Editing a minibinder against a fibronectin type-III domain

The target is a fibronectin type-III domain-containing protein from Euteleostomi, possibly just one domain of it: MVIKNRDDNELPGPPSKPQVTDVTKNSVSLSWQPGLAGATPISSFVIEAFSQSVSNSWQTVADHVKTTQYTVKGLRPNTIYLFMVRAVNTQGLSDPSPMSEPVRTQGTWISLHGTVE

The starting design is a helical minibinder of 68 residues: SQKALDYALIGLFQRIAMQLSTAEQVREAYEEVLREFGGQMTEAAKEQVYSLYRAFAMMREDQERAAQ

The site spans target strands carrying Phe50, Ile80, Leu82 and Arg104, and loops that include Gln52, Asn56 and the stretch from Asp95 to Pro102. The binder meets it mainly with helix 3, helped by helix 1. Every structure and change in binding here is computed, not measured. Each step edits the template, the best design so far.

What does Arg54Met do? The binder's Arg54, on helix 3, forms a salt bridge with the target's Glu101 and rests against Pro102.

Prediction: computed binding holds about level, and the template stays. Methionine gives up the salt bridge but keeps the Pro102 contact, suggesting that the charge pair adds little.

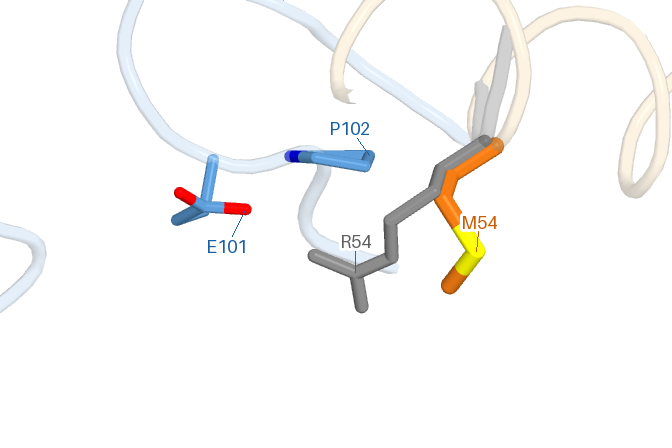
Arg54Met beside the target's Glu101 and Pro102, with the old side chain gray, the new one orange and target residues blue. Each close-up shows one of several predicted models, with close polar atoms joined by dashes; the text follows the consensus of the predictions, so the two can differ.

What about Lys3Val with Phe56Lys? Lys3, on helix 1, pairs with the target's Asp95, while Phe56, on helix 3, lies against its Phe50 and Gln52.

Prediction: a large loss, with no reliable bound structure. Removing a salt bridge could hurt, as could putting a charge beside an aromatic ring, but the effects cannot be separated.

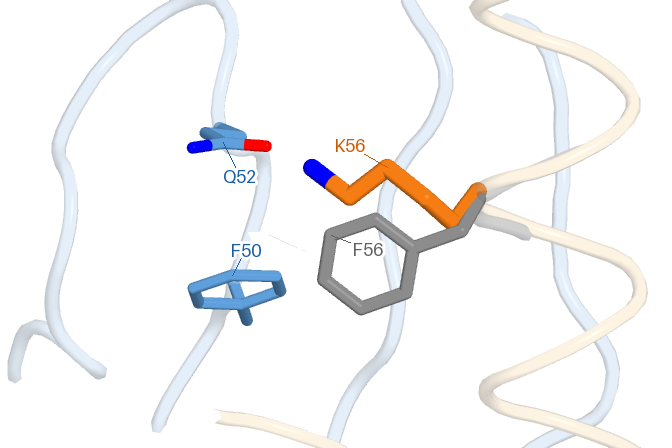
Phe56Lys, overlaid on the template's pose, with the target's Phe50 and Gln52.

How does Met18Phe fare? Met18, on helix 1, touches the target's Gln52 and Asn56, and makes a backbone hydrogen bond to Gln52.

Prediction: the design is expected to bind much more weakly. The ring touches both residues, but the hydrogen bond is gone. New contacts from the binder's Gln14 to the target's Asn56 backbone, and from its Ser51 to Met99, do not compensate. A rigid ring may fit this loop less well than flexible methionine.

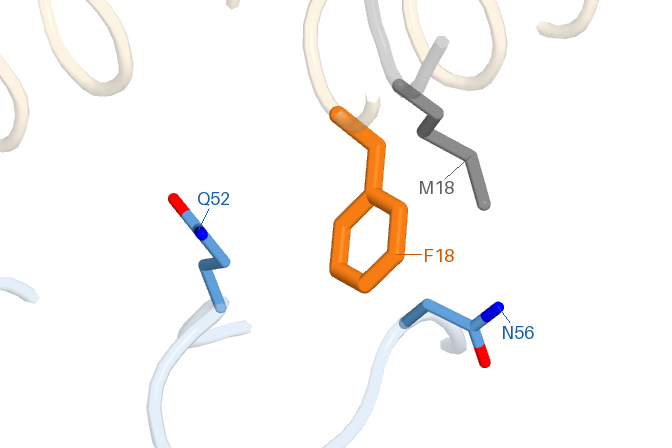
Met18Phe with the target's Gln52 and Asn56.

What happens with Met18Gln and Arg60Gln? Both original residues hydrogen-bond to the target's Gln52, Met18 from helix 1 and Arg60 from helix 3.

Prediction: the modelled interaction gets far weaker. The binder's Gln18 now touches and hydrogen-bonds to the target's Asn56, while Gln60 only grazes Gln52. Losing both hydrogen bonds to Gln52 is a plausible cause, though neither edit is tested alone.

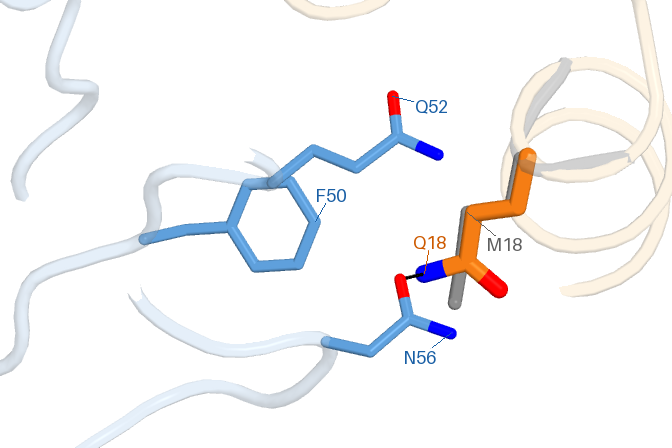
Met18Gln with the target's Phe50, Gln52 and Asn56.

And Arg60Thr with Asp62Arg? Arg60 bonds to the target's Gln52, and Asp62, further along helix 3, forms a salt bridge with its Arg104.

Prediction: computed binding drops sharply, and the binder's placement becomes uncertain. Arginine at 62 would face another positive charge, and threonine is probably too short to reach Gln52. Either could contribute.

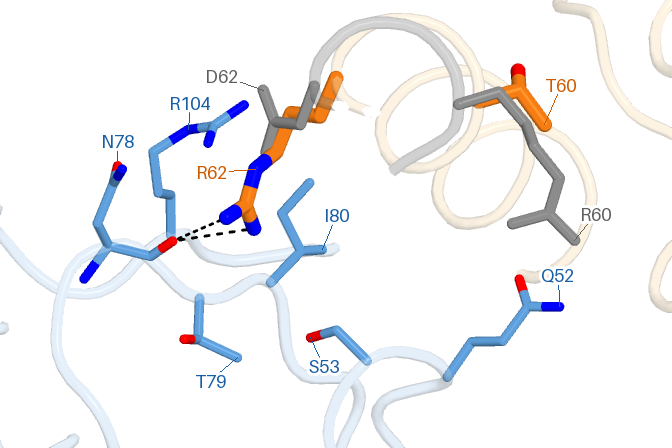
Asp62Arg and Arg60Thr with the target's Gln52, Ile80 and Arg104 and their neighbors.

What comes of Leu52Tyr with Arg60Asp? The binder's Leu52, on helix 3, sits against the target's Met99, and Arg60 bonds to the target's Gln52.

Prediction: the pair comes out far behind, without a dependable pose. Tyrosine may crowd the space beside Met99, while aspartate has neither arginine's reach nor its hydrogen-bond donors.

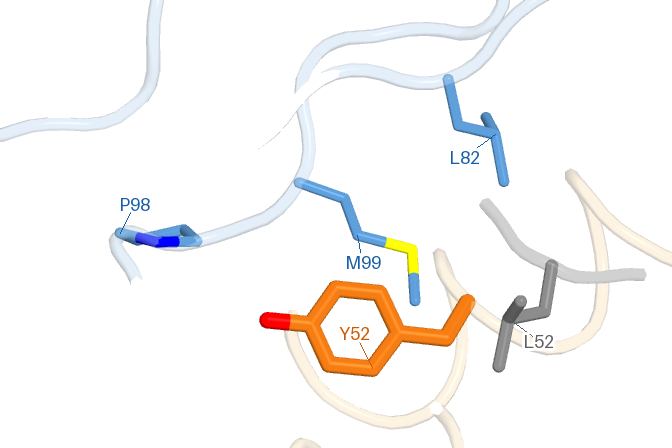
Leu52Tyr with the target's Leu82, Pro98 and Met99.

How do Leu52Met and Asp62Phe work out? They replace the leucine beside the target's Met99 and the aspartate paired with its Arg104.

Prediction: another large loss, again with no trustworthy complex. Phenylalanine cannot form the salt bridge, which is a likely cost. Methionine is chemically the milder change, but its share is unknown.

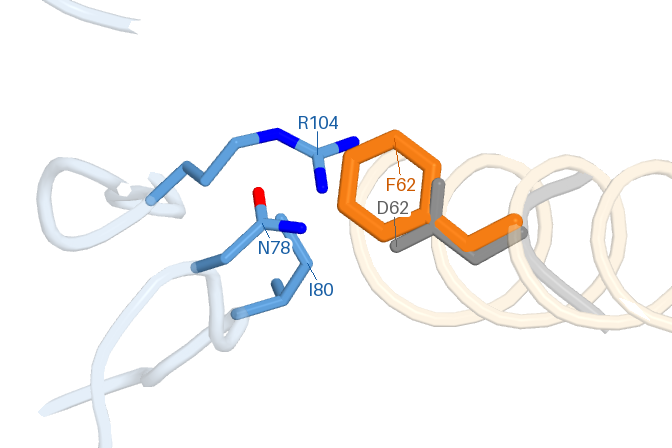
Asp62Phe, overlaid on the template's pose, with the target's Asn78, Ile80 and Arg104.

What follows from Gln14Leu and Gln48Arg? Gln14, on helix 1, just brushes the target's Phe50 and Trp58. Gln48, on helix 3, lies against Pro98 and Met99 and hydrogen-bonds to the Met99 backbone.

Prediction: computed binding goes down a long way. Leu14 settles against the target's Phe50, Arg48 bonds to the backbone of Pro96 and Ser97 instead of Met99, and the binder's Ser51 meets Met99. These contacts look reasonable and do not explain the loss.

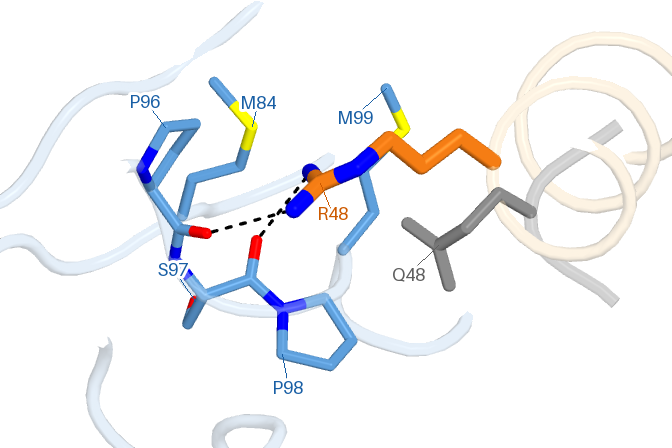
Gln48Arg with the target's Met84 and the loop from Pro96 to Met99.

What is the effect of Lys3Tyr with Met18Leu? Lys3 pairs with the target's Asp95, and Met18 touches its Gln52 and Asn56.

Prediction: the variant falls well behind the template. Tyr3 trades the salt bridge for a hydrogen bond to Asp95. Leu18 keeps the packing but lacks the backbone bond to Gln52, as did phenylalanine and glutamine. The binder's Phe56 also leaves Gln52, while its Met59 picks up the target's Ser51. A poorer fit around this loop may be part of the cost.

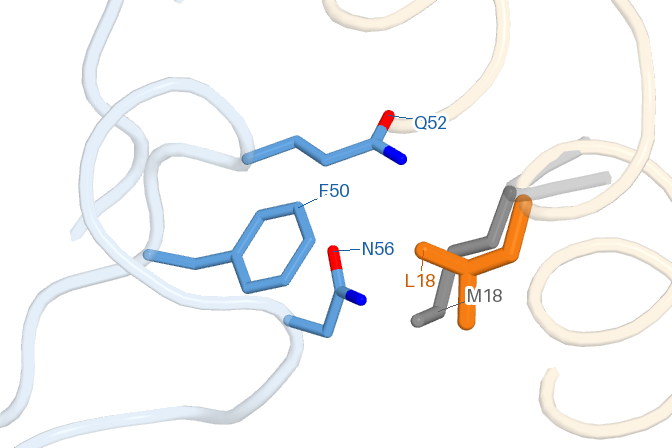
Met18Leu with the target's Phe50, Gln52 and Asn56.

What does Phe37Tyr do? Phe37 is on the binder's helix 2 and has no lasting contact with the target.

Prediction: the design is expected to bind more tightly and becomes the template, carrying Tyr37 forward. Tyrosine makes no lasting target contact either, so the interface offers no explanation. An effect on the binder's own fold is possible.

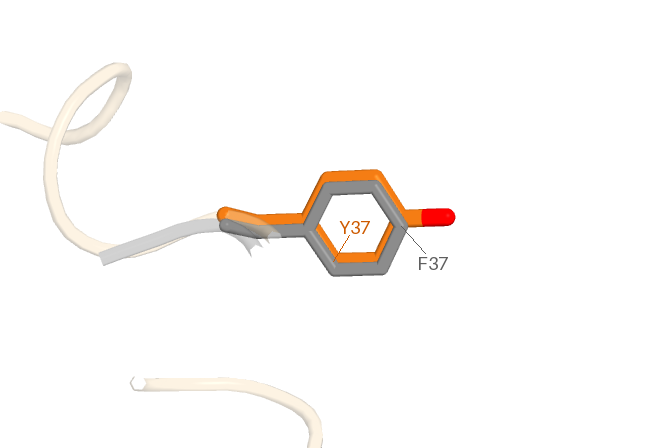
Phe37Tyr, with no target residue near enough to be drawn.

How about Asp62Gly? The aspartate forms the salt bridge with the target's Arg104.

Prediction: the modelled interaction weakens greatly. Gly62 has no stable target contact, although the binder's Ser51 now meets Met99. Every replacement at 62 has removed the acid and come with a large loss, suggesting that the salt bridge matters. Glycine may also loosen the helix.

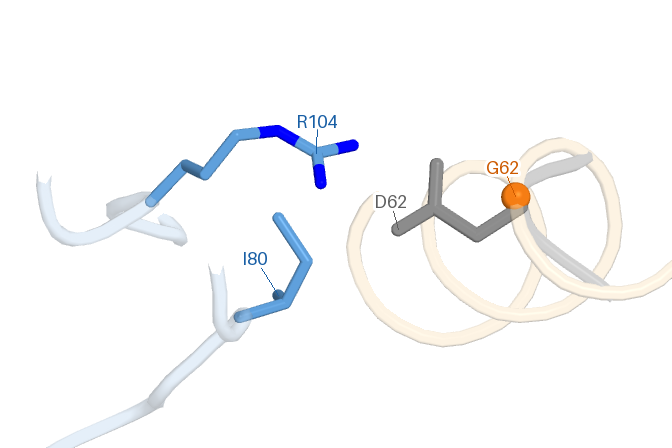
Asp62Gly with the target's Ile80 and Arg104.

What happens when Gln48Ser joins Ser51Ile? Gln48 lies against the target's Pro98 and Met99 and bonds to the Met99 backbone. The binder's Ser51, a turn along helix 3, only skims the target's Leu82, Ser100, Glu101 and Pro102.

Prediction: the pair comes out ahead, and both edits join Tyr37 in the template. Ser48 hardly reaches Met99, but Ile51 fits against Met99, Ser100 and Pro102. The binder's Glu47 also comes near the like-charged Glu101 of the target. Added nonpolar packing plausibly outweighs the lost hydrogen bond, though neither edit can be credited alone.

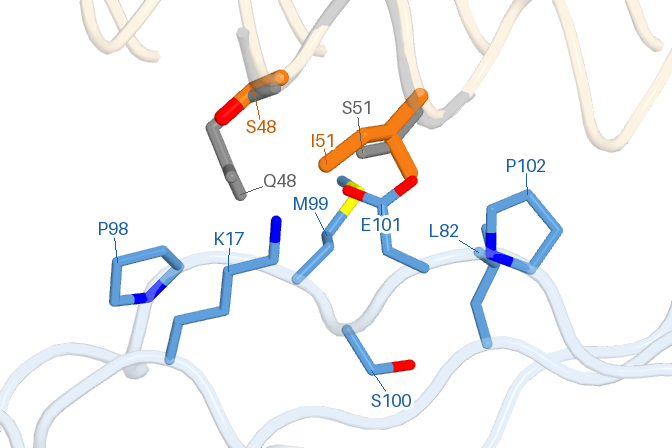
Ser51Ile and Gln48Ser with the target's Lys17, Leu82 and the loop from Pro98 to Pro102.

How does Leu52Trp fare? The binder's leucine rests on the target's Met99.

Prediction: binding is computed to be much weaker. Tryptophan reaches the target's Phe50, Trp58 and Leu82 as well as Met99. However, the binder's Gln14 loses a hydrogen bond it makes to Trp58 in the current template, and Met18 no longer packs against Gln52. The bulky ring may gain its contacts by displacing helix 1.

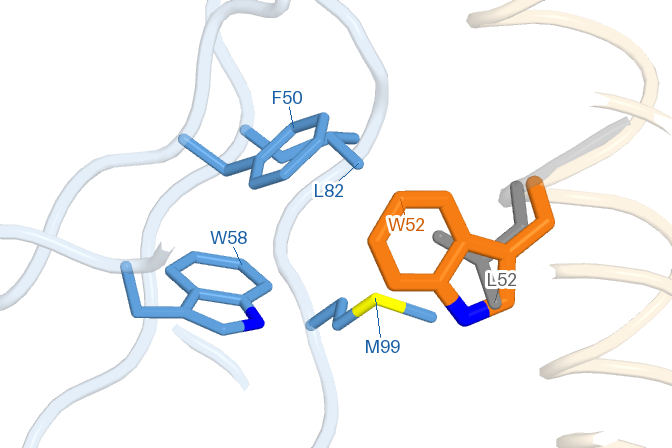
Leu52Trp with the target's Phe50, Trp58, Leu82 and Met99.

And Leu52Gln? This changes the same leucine beside the target's Met99.

Prediction: a large loss here too. The glutamine still touches Met99, and the binder's Met59 gains contact with the target's Phe50, but a polar amide probably suits these greasy surroundings poorly. Taken with the other replacements, this suggests that both leucine's shape and its nonpolar character matter.

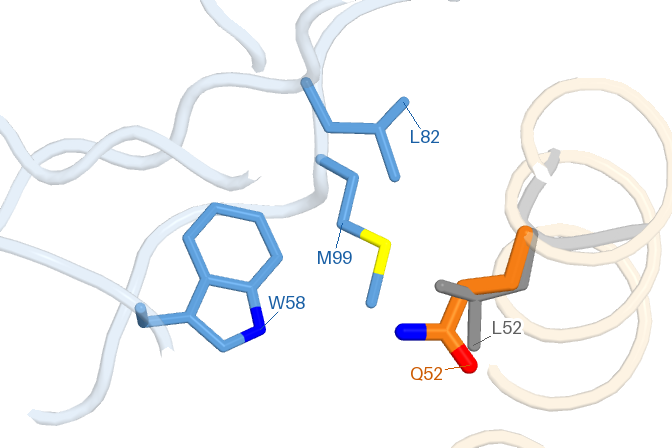
Leu52Gln with the target's Trp58, Leu82 and Met99.

What does Ile10Tyr bring? Ile10, on helix 1, makes only glancing contact with the target's Met99.

Prediction: computed binding goes down, though less steeply than with the edits at 52. Tyrosine makes fuller contact with Met99, which does not account for the loss. The template keeps isoleucine.

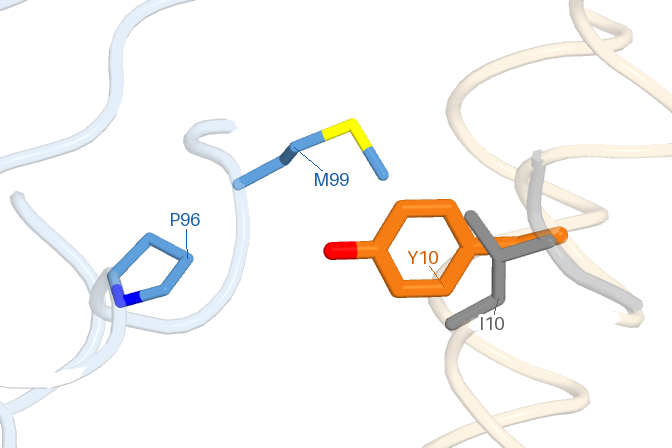
Ile10Tyr with the target's Pro96 and Met99.

What about Glu32Arg with Glu43Arg? These binder glutamates, on helices 2 and 3, have no persistent contact with the target.

Prediction: the modelled interaction is essentially unchanged, and the template stays. Neither arginine engages the target, which probably explains why reversing both charges matters so little.

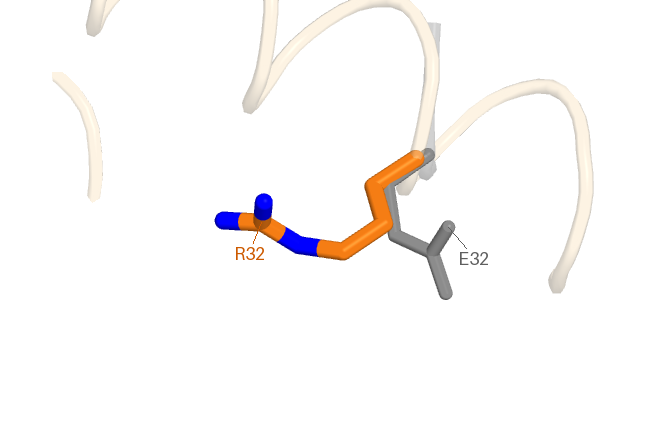
Glu32Arg, with no target residue near enough to be drawn.

The best design overall carries Phe37Tyr, Gln48Ser and Ser51Ile. It has a confidently modelled interface and is predicted to bind more tightly than the starting design: SQKALDYALIGLFQRIAMQLSTAEQVREAYEEVLREYGGQMTEAAKESVYILYRAFAMMREDQERAAQ

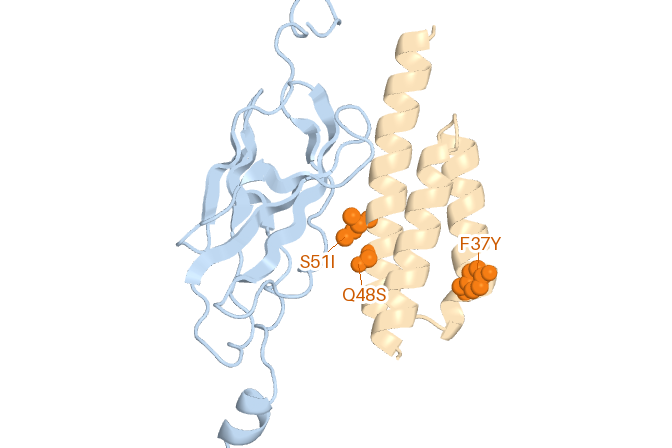
The final complex, with the target pale blue, the binder pale orange and side chains that differ from the start as orange spheres.

For this target, the predictions favor a nonpolar face on the binder's helix 3. Ile51, best in the company of Ser48, and Leu52 cover the target's Met99. Ala55 and Met58 lie over Leu82, Pro102 and Ile80, and Phe56 and Met59 extend the face to Phe50 and Gln52, although Ala55, Met58 and Met59 are never varied.

Around that face, the predictions favor an acid at binder position 62 for the target's Arg104, and methionine at 18 for its Gln52 loop. Keeping Arg60 for Gln52 and Lys3 for Asp95 looks prudent, but both are only changed alongside other edits. Arg54's charge appears dispensable, and tyrosine is preferred at 37 for reasons the contacts do not reveal. The changes to avoid are a bulky or polar side chain at 52, an aromatic ring at 10 or 18, and loss of the acid at 62.